Target, an HTH araC/xylS-type domain-containing protein from Actinomycetes (possibly a single domain of it): MQPVVVCGTCELPAGAWMKEPATLAPLLEWINERLGEPVTVESLAAHAGISPRTLARRFADQLGTSPGQWLLAQRIATARDLLASSDLPLDAVARRVGLSSATNLRRRFLTIVGTTPGAYRRAFRDRS

Starting binder, a 112-residue nanobody: EVQLVESGGGLVQAGGSLRLSCVASGIIYGLLIMAWYRQPPGNERDWVATILYGKTNYADSVKGRFTVSRDNAKNTLYLQMNSLEPEDTATYYCWDFYRNIWGQGTLVTVSS

Here is the predicted structure of the unmutated complex.
Amino acid sequence: MQPVVVCGTCELPAGAWMKEPATLAPLLEWINERLGEPVTVESLAAHAGISPRTLARRFADQLGTSPGQWLLAQRIATARDLLASSDLPLDAVARRVGLSSATNLRRRFLTIVGTTPGAYRRAFRDRS
Amino acid sequence: EVQLVESGGGLVQAGGSLRLSCVASGIIYGLLIMAWYRQPPGNERDWVATILYGKTNYADSVKGRFTVSRDNAKNTLYLQMNSLEPEDTATYYCWDFYRNIWGQGTLVTVSS
């Protein structure tokens, strides 16, 4: 069988692995299904069965980021995909990804993506 | 569907440099968590470096020697590896954390 594109739960060729990322993969998948909910570092740590300090260390060691910064990045990446794939108003996009408002979404999206949500949506549609 | 392909590995003498590439189909990297990992022969896969919306972080063992960068026009993530040591010998993988996909890996061998 030819090696396939690797995912956190996908099988790899003999000798390959998913050790530390695989350990976090169920937690990260759990979070991605719940981005619109009031997820906190405390609730993530509780779900993982470890202290918030241990969680932060595992994120730093395994992912090179903090749980909070990672969560924000996931929310913005998901918002970007929703903007490209739907006509949802910005308030609905913000709610879907767990951001407090369209205003908060615009600010964070501009900071992280480098353009406004509206400009991004227009640029994607102009590619049609 | 997103696919990741690493390249740029090879044999290099200690003190040398290599630049690894990870080409992603159809992604704009400015929004995604991308990372480099490595698996030394007979050992576990270890985190090397992460880029998260422009911010970079490195494992202590590679700080000051390795640099992550990105070319959005080419959908390519790079790992510049300088001052290579035999302990850096490993198969290097890139990872798209948002989509939870890995590349196939590229072997780096550093001879003493």

The site is largely helical. On the target, L63, W70, A73 and A77 offer nonpolar surface, a loop exposes the backbone around G64, and R80 and D81 place opposite charges side by side. The nanobody meets it with all three CDRs and several framework residues. Numbering is sequential along each chain, without an antibody scheme.

All structures and outcomes are computational predictions, not assay results. Each design is compared with the parent, the best binder up to that point, and its mutations are carried forward only if it replaces that parent.

## Design 1: Y98N

With Y98N in place, predicted binding falls sharply. In the parent, this CDR3 tyrosine lies against target A77, T78 and D81 and hydrogen-bonds to D81. The mutant cannot be placed reliably on the target. Asparagine remains polar, but probably lacks the reach and flat surface to do both jobs.

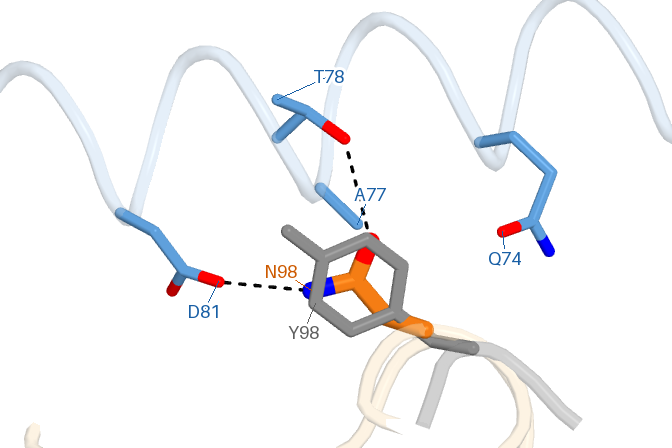
Y98N near target Q74, A77, T78 and D81, with the old side chain gray, the new one orange and target residues blue. Only one of the repeated predictions is pictured each time, with dashes for its possible hydrogen bonds; the text counts only contacts that most of the models share.

## Design 2: F97W

F97W yields a looser predicted binder. The CDR3 phenylalanine rests on target L63 and W70, and the tryptophan variant has no dependable bound model. The larger ring system may not fit this hydrophobic patch.

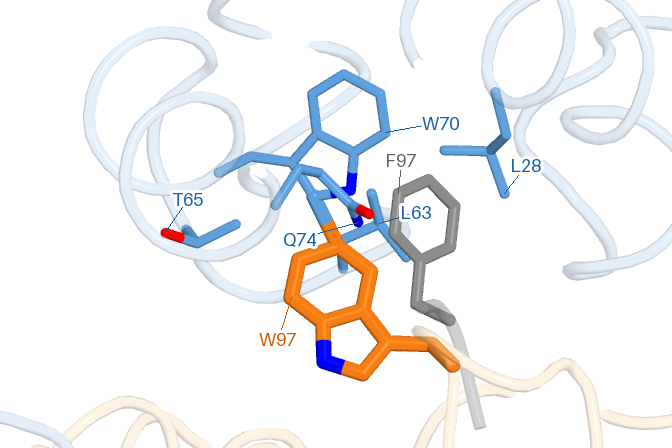
F97W beside target L63, T65, W70 and Q74.

## Design 3: R99F

Once R99F is introduced, the nanobody is expected to bind much more loosely. R99 in CDR3 forms a salt bridge with target D81, although it sits near the like charge of target R80. Phenylalanine removes that repulsion but offers D81 no polar partner, which may be why the model finds no convincing complex.

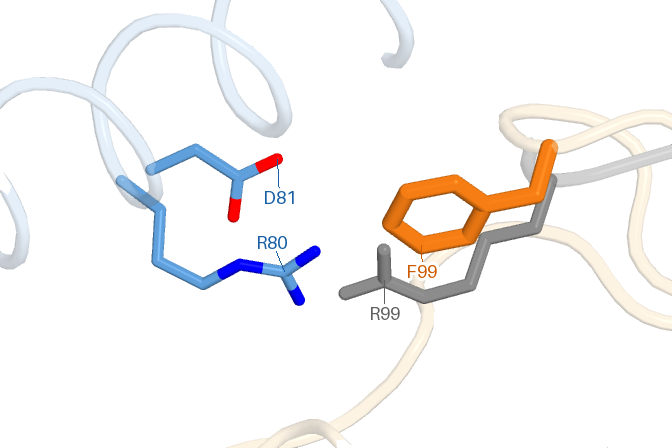
R99F near target R80 and D81.

## Design 4: R99N and N100P

The pair R99N and N100P severely impairs predicted binding. The salt bridge to target D81 is given up, while binder N100 had no stable contact to lose. Asparagine may be too short, or proline may distort CDR3. The binding mode is uncertain, and the two effects cannot be separated.

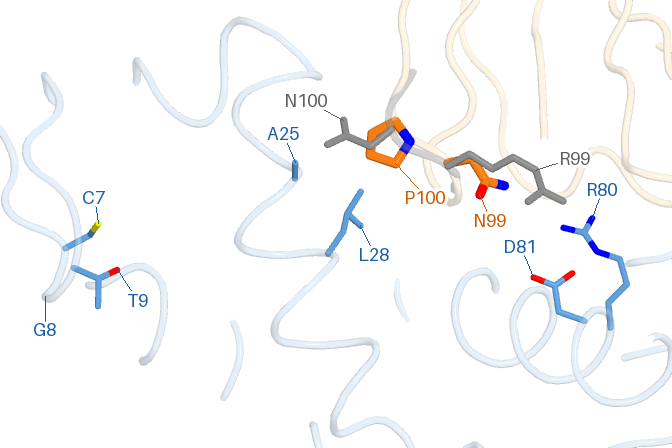
R99N and N100P with target A25, L28, R80 and D81.

## Design 5: T50I, L52F and F97Y

The computed effect of T50I, L52F and F97Y is strongly unfavorable. In the parent's CDR2, T50 hydrogen-bonds to the backbone of target L63, and L52 touches target T65, Q69 and A73. The mutations remove one hydroxyl, enlarge the leucine and add another hydroxyl where binder F97 meets hydrophobic surface. No reliable complex emerges, and any of them could be responsible.

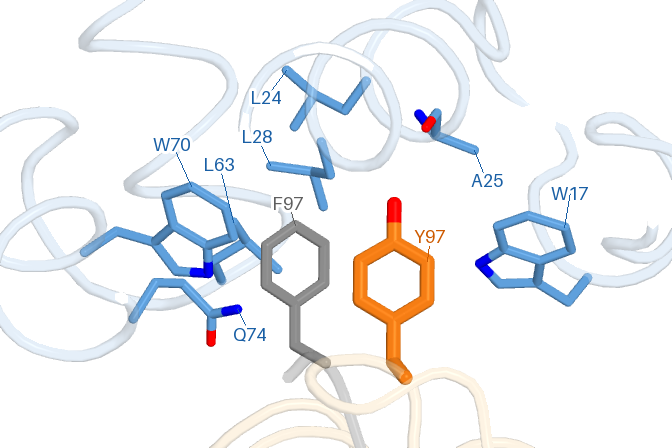
F97Y near target L28, L63, W70 and Q74.

## Design 6: Y98H

With Y98H in place, predicted binding rises. Histidine keeps the packing on target A77 and T78 and the hydrogen bond to D81, and adds a hydrogen bond to target Q74. Its compact ring has two nitrogens, apparently letting it serve both polar partners while retaining a flat face that asparagine lacks. This design becomes the parent.

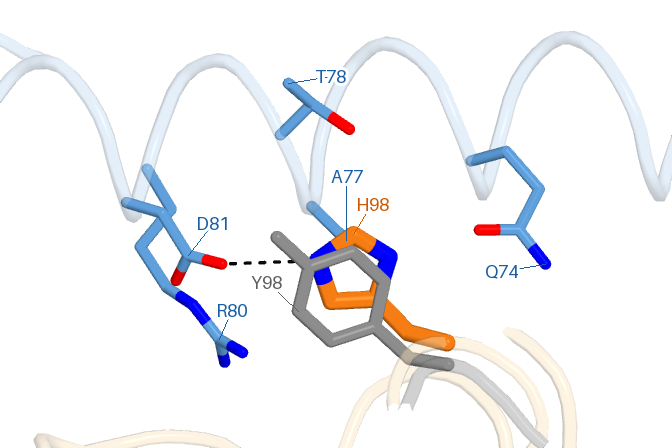
Y98H among target Q74, A77, T78, R80 and D81.

## Design 7: W95M and R99Y

W95M and R99Y together yield a tighter predicted binder. W95 lay on target P21, L28 and L63, whereas methionine makes no lasting contact. Y99 trades the salt bridge for hydrogen bonds to both target R80 and D81, and binder Y29 now reaches R80. Tyrosine plausibly suits this charged pair because its hydroxyl can donate and accept without repelling either. Neither mutation is tested alone, and both are carried forward.

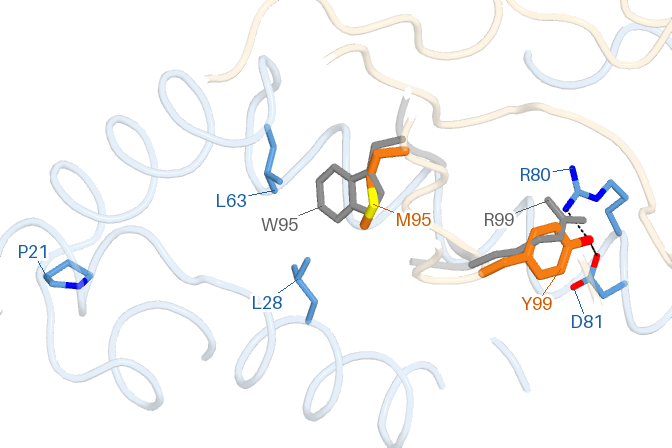
W95M and R99Y with target P21, L28, L63, R80 and D81.

## Design 8: L31G, L32V and F97M

Once L31G, L32V and F97M are introduced, the nanobody is expected to bind more tightly. CDR1 position 31 only grazes target R80 before and after. L32 lay on target A77 and R80, while V32 sits against A73, A77 and I112. M97 keeps the contact with target L63 and adds a hydrogen bond to Q74 through its own backbone.

The nanobody also shifts, moving its Y29 from target R80 to V113 and T115. Smaller or more flexible side chains may allow a closer fit, but the gain belongs to the set, which enters the parent.

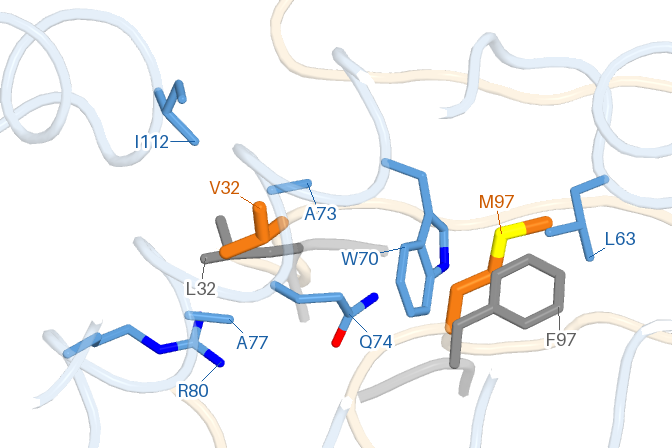
L32V and F97M near target L63, A73, Q74, A77 and I112.

## Design 9: Y53L, M97I and H98E

Combining Y53L, M97I and H98E greatly impairs modelled binding. L53 in CDR2 still touches target I112 but loses tyrosine's hydrogen bond to Q69. I97 retains target L63 without the backbone bond to Q74. E98 gains a salt bridge with target R80, yet gives up histidine's hydrogen bonds and brings negative charge next to D81. That repulsion is a plausible cause, though not an isolated one.

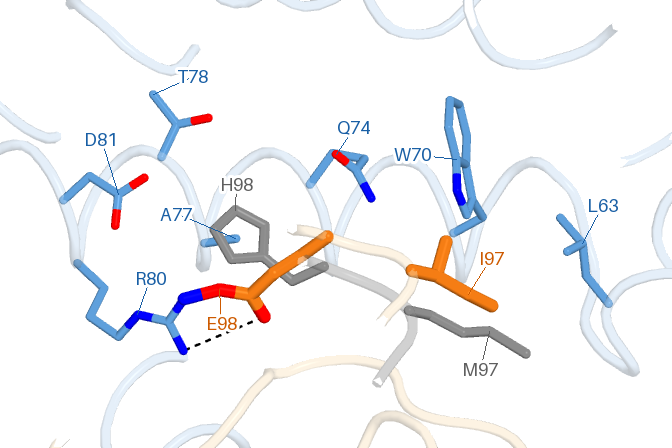
M97I and H98E with target L63, Q74, R80 and D81.

## Design 10: K55P

The predicted effect of K55P is favorable. This CDR2 lysine only brushes target Q69, and proline makes no persistent contact. Binder Y53 gains packing on target Q69 and L72, while binder Y99 loses its hydrogen bond to R80. The contacts do not clearly explain the gain, though proline may stiffen the loop in a useful shape. K55P is carried forward.

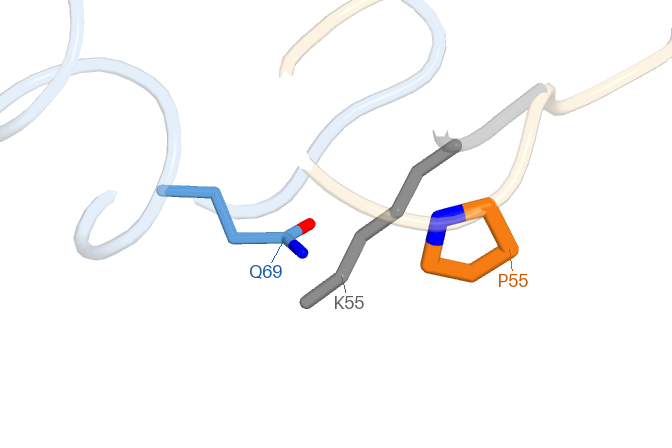
K55P near target Q69.

## Design 11: H98L

With H98L in place, predicted binding drops steeply. Leucine packs against target W70, A73, Q74 and A77, but cannot make histidine's hydrogen bonds to Q74 and D81. Binder Y99 also loses its packing on D81. Hydrophobic contact appears to be a poor substitute for polar pairing here.

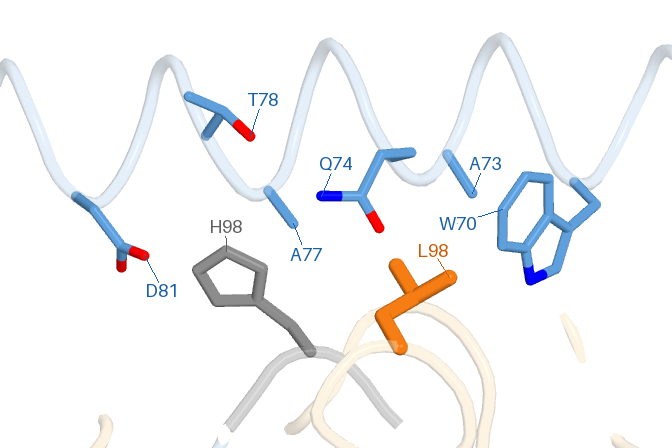
H98L among target W70, A73, Q74, A77 and D81.

## Design 12: L52V and Y53F

L52V with Y53F yields a binder predicted to be about equivalent to the parent. The shorter V52 only skims target Q69, on which leucine rested. F53 preserves the ring's contacts with target Q69, L72 and I112 and adds A73. The tyrosine hydroxyl seems dispensable in this background, unless the two changes offset each other. The parent is retained.

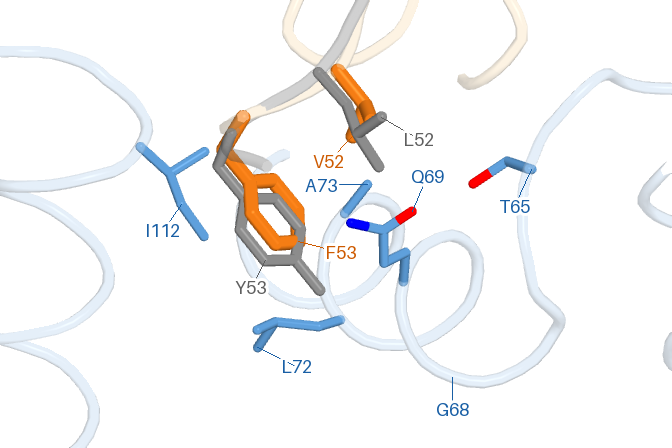
L52V and Y53F beside target Q69, L72, A73 and I112.

## Design 13: G30L and I33Y

Once G30L and I33Y are introduced, the nanobody is expected to bind far more loosely. Position 30 keeps its backbone hydrogen bond to target R80. Y33 extends beyond isoleucine's contact with target A73 to reach W70 and hydrogen-bond to T65. However, the nanobody shifts, so that its I28 leaves target Y120 and A123 and its Y29 leaves V113. Added bulk in CDR1 probably costs more than the new contacts return.

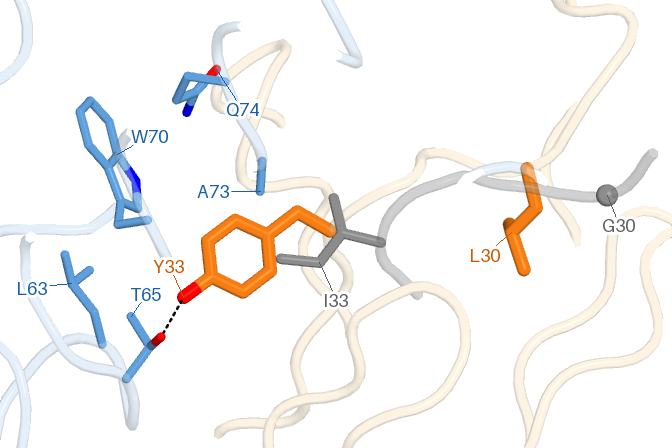
G30L and I33Y, with target T65, W70 and A73.

## Design 14: T50Y

T50Y strongly impairs predicted binding. Threonine hydrogen-bonds to the backbone of target L63 and lies against G64, while tyrosine merely packs on L63. The pose moves, and the framework loses both the Y37 bond to the target Q62 backbone and the W47 packing on Q62 and L63. The ring seems too large for so close an approach.

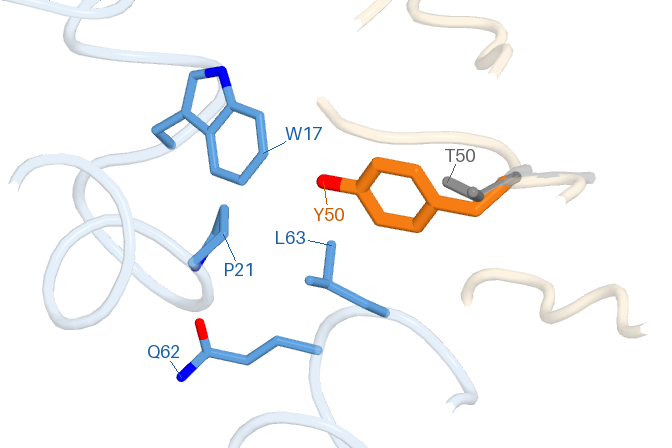
T50Y near target Q62 and L63, with the old binder superposed on the new pose.

## Design 15: G26N and I33W

The computed effect of G26N and I33W is highly unfavorable. Binder position 26 stays marginal, near target R127. W33 adds contact with target W70 and a hydrogen bond to Q74, but the nanobody is displaced, separating its I28 from target A123 and its Y29 from V113. The resemblance to design 13 suggests that a large ring at 33 is the problem, although both designs carry a second mutation.

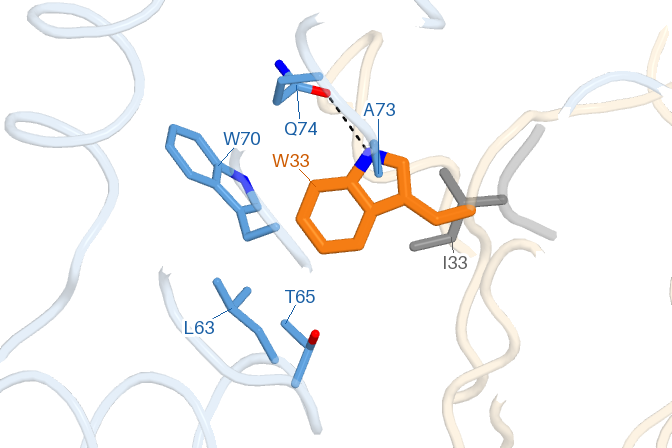
I33W beside target W70, A73 and Q74.

## Design 16: T50G and Y53F

With T50G and Y53F in place, predicted binding falls sharply. Glycine loses threonine's contacts with target L63 and G64, and the pose shifts. F53 still touches target L72 and I112, exchanging Q69 for A73. Since Y53F was tolerated in design 12, the missing threonine is the likelier cause.

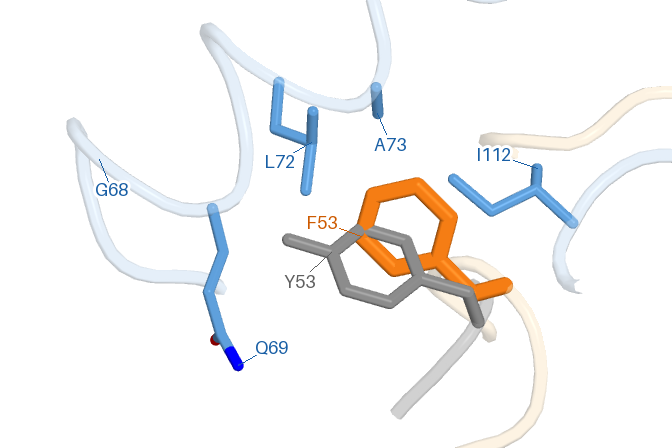
Y53F near target Q69, L72, A73 and I112.

## Design 17: G54D

G54D yields a binder with about the same predicted strength as the parent. This CDR2 glycine is at the fringe of target Q69, and aspartate finds no regular partner. Binder Y53 trades contact with target Q69 for T111. The added charge probably stays in solvent, and the parent is unchanged.

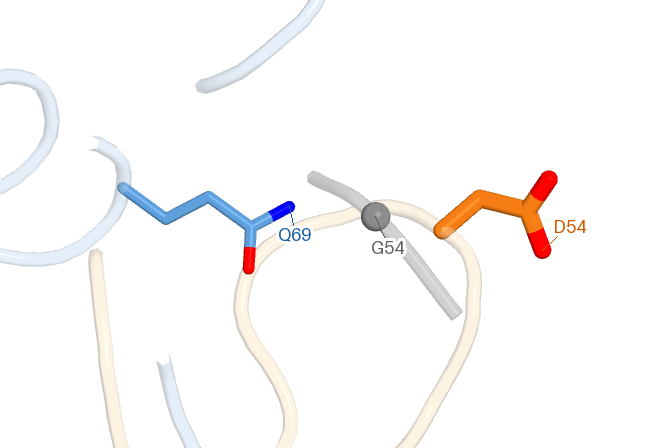
G54D near target Q69.

## Design 18: G30N, G31S and T50V

Once G30N, G31S and T50V are introduced, the nanobody is expected to bind more loosely. N30 keeps the backbone bond to target R80 and adds a hydrogen bond to the V113 backbone, while S31 remains peripheral. V50 touches target G64 but lacks the hydroxyl to bond with L63. Binder I28 also loses target Y120, A123 and F124. Either loss could outweigh the gains, which include new bonds from binder W47 to the backbone of target A60 and D61.

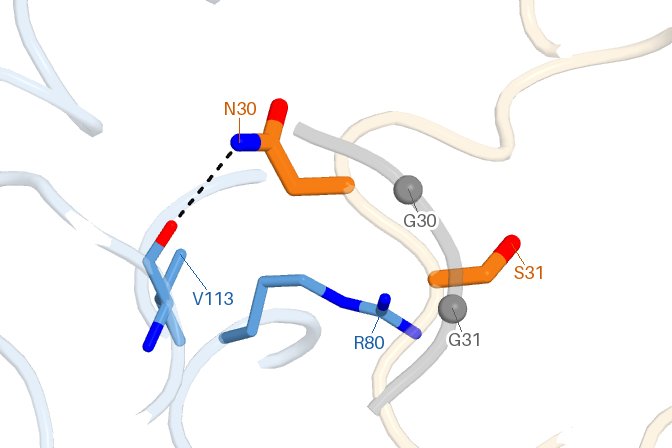
G30N and G31S near target R80 and V113.

## Design 19: T50I

T50I impairs predicted binding. Isoleucine touches target L63 but cannot hydrogen-bond to its backbone, and binder Y37 loses its bond to target Q62. Isoleucine is branched like threonine, so this single mutation suggests that a nonpolar side chain of related shape is not enough.

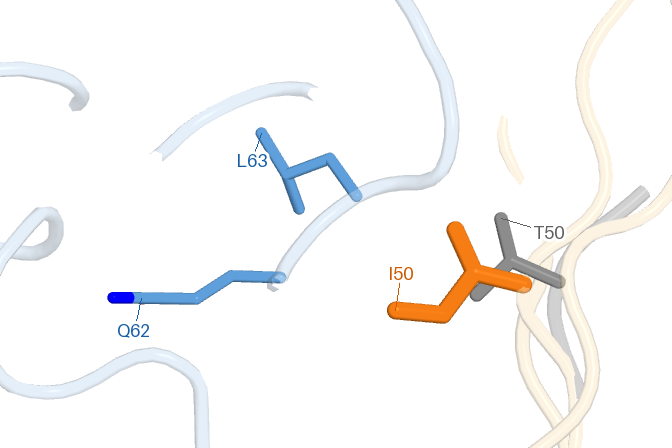
T50I near target Q62 and L63, with the old binder superposed on the new pose.

## What the predictions favor

The best binder overall is design 10, carrying L31G, L32V, K55P, W95M, F97M, H98 in place of Y98, and R99Y. Its interface is modelled with confidence, and it is predicted to bind far better than the starting nanobody.

Its sequence: EVQLVESGGGLVQAGGSLRLSCVASGIIYGGVIMAWYRQPPGNERDWVATILYGPTNYADSVKGRFTVSRDNAKNTLYLQMNSLEPEDTATYYCMDMHYNIWGQGTLVTVSS

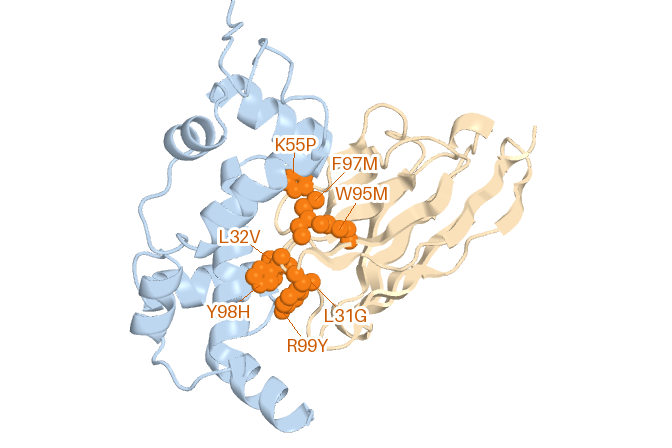
The final complex, with the target pale blue, the binder pale orange and the side chains that differ from the start as orange spheres.

At the target's polar patch, the predictions favor rings that can hydrogen-bond. Binder H98 links target Q74 and D81 while covering A77 and T78, and binder Y99 also bonds to D81. Asparagine or leucine at 98 and phenylalanine at 99 are disfavored, as, less certainly, is an acid at 98.

The target backbone from Q62 to G64 is held by hydrogen bonds from binder Y37, T50 and N57, with W47 packed alongside. Position 50 appears to need a small side chain with a hydroxyl, since every design replacing the threonine fares worse.

Around target L63, A73 and A77, the models prefer modest hydrophobic side chains, namely binder M97, V32 and I33. Tryptophan at 97 is best avoided, and probably large aromatics at 33. Binder position 53 accepts tyrosine or phenylalanine against target L72 and I112, and the adjoining loop benefits from proline at 55. Binder I28 and Y29 cover target V113, T115, Y120, A123 and F124, and designs that disturb this CDR1 packing are predicted to bind more weakly even when they add hydrogen bonds elsewhere.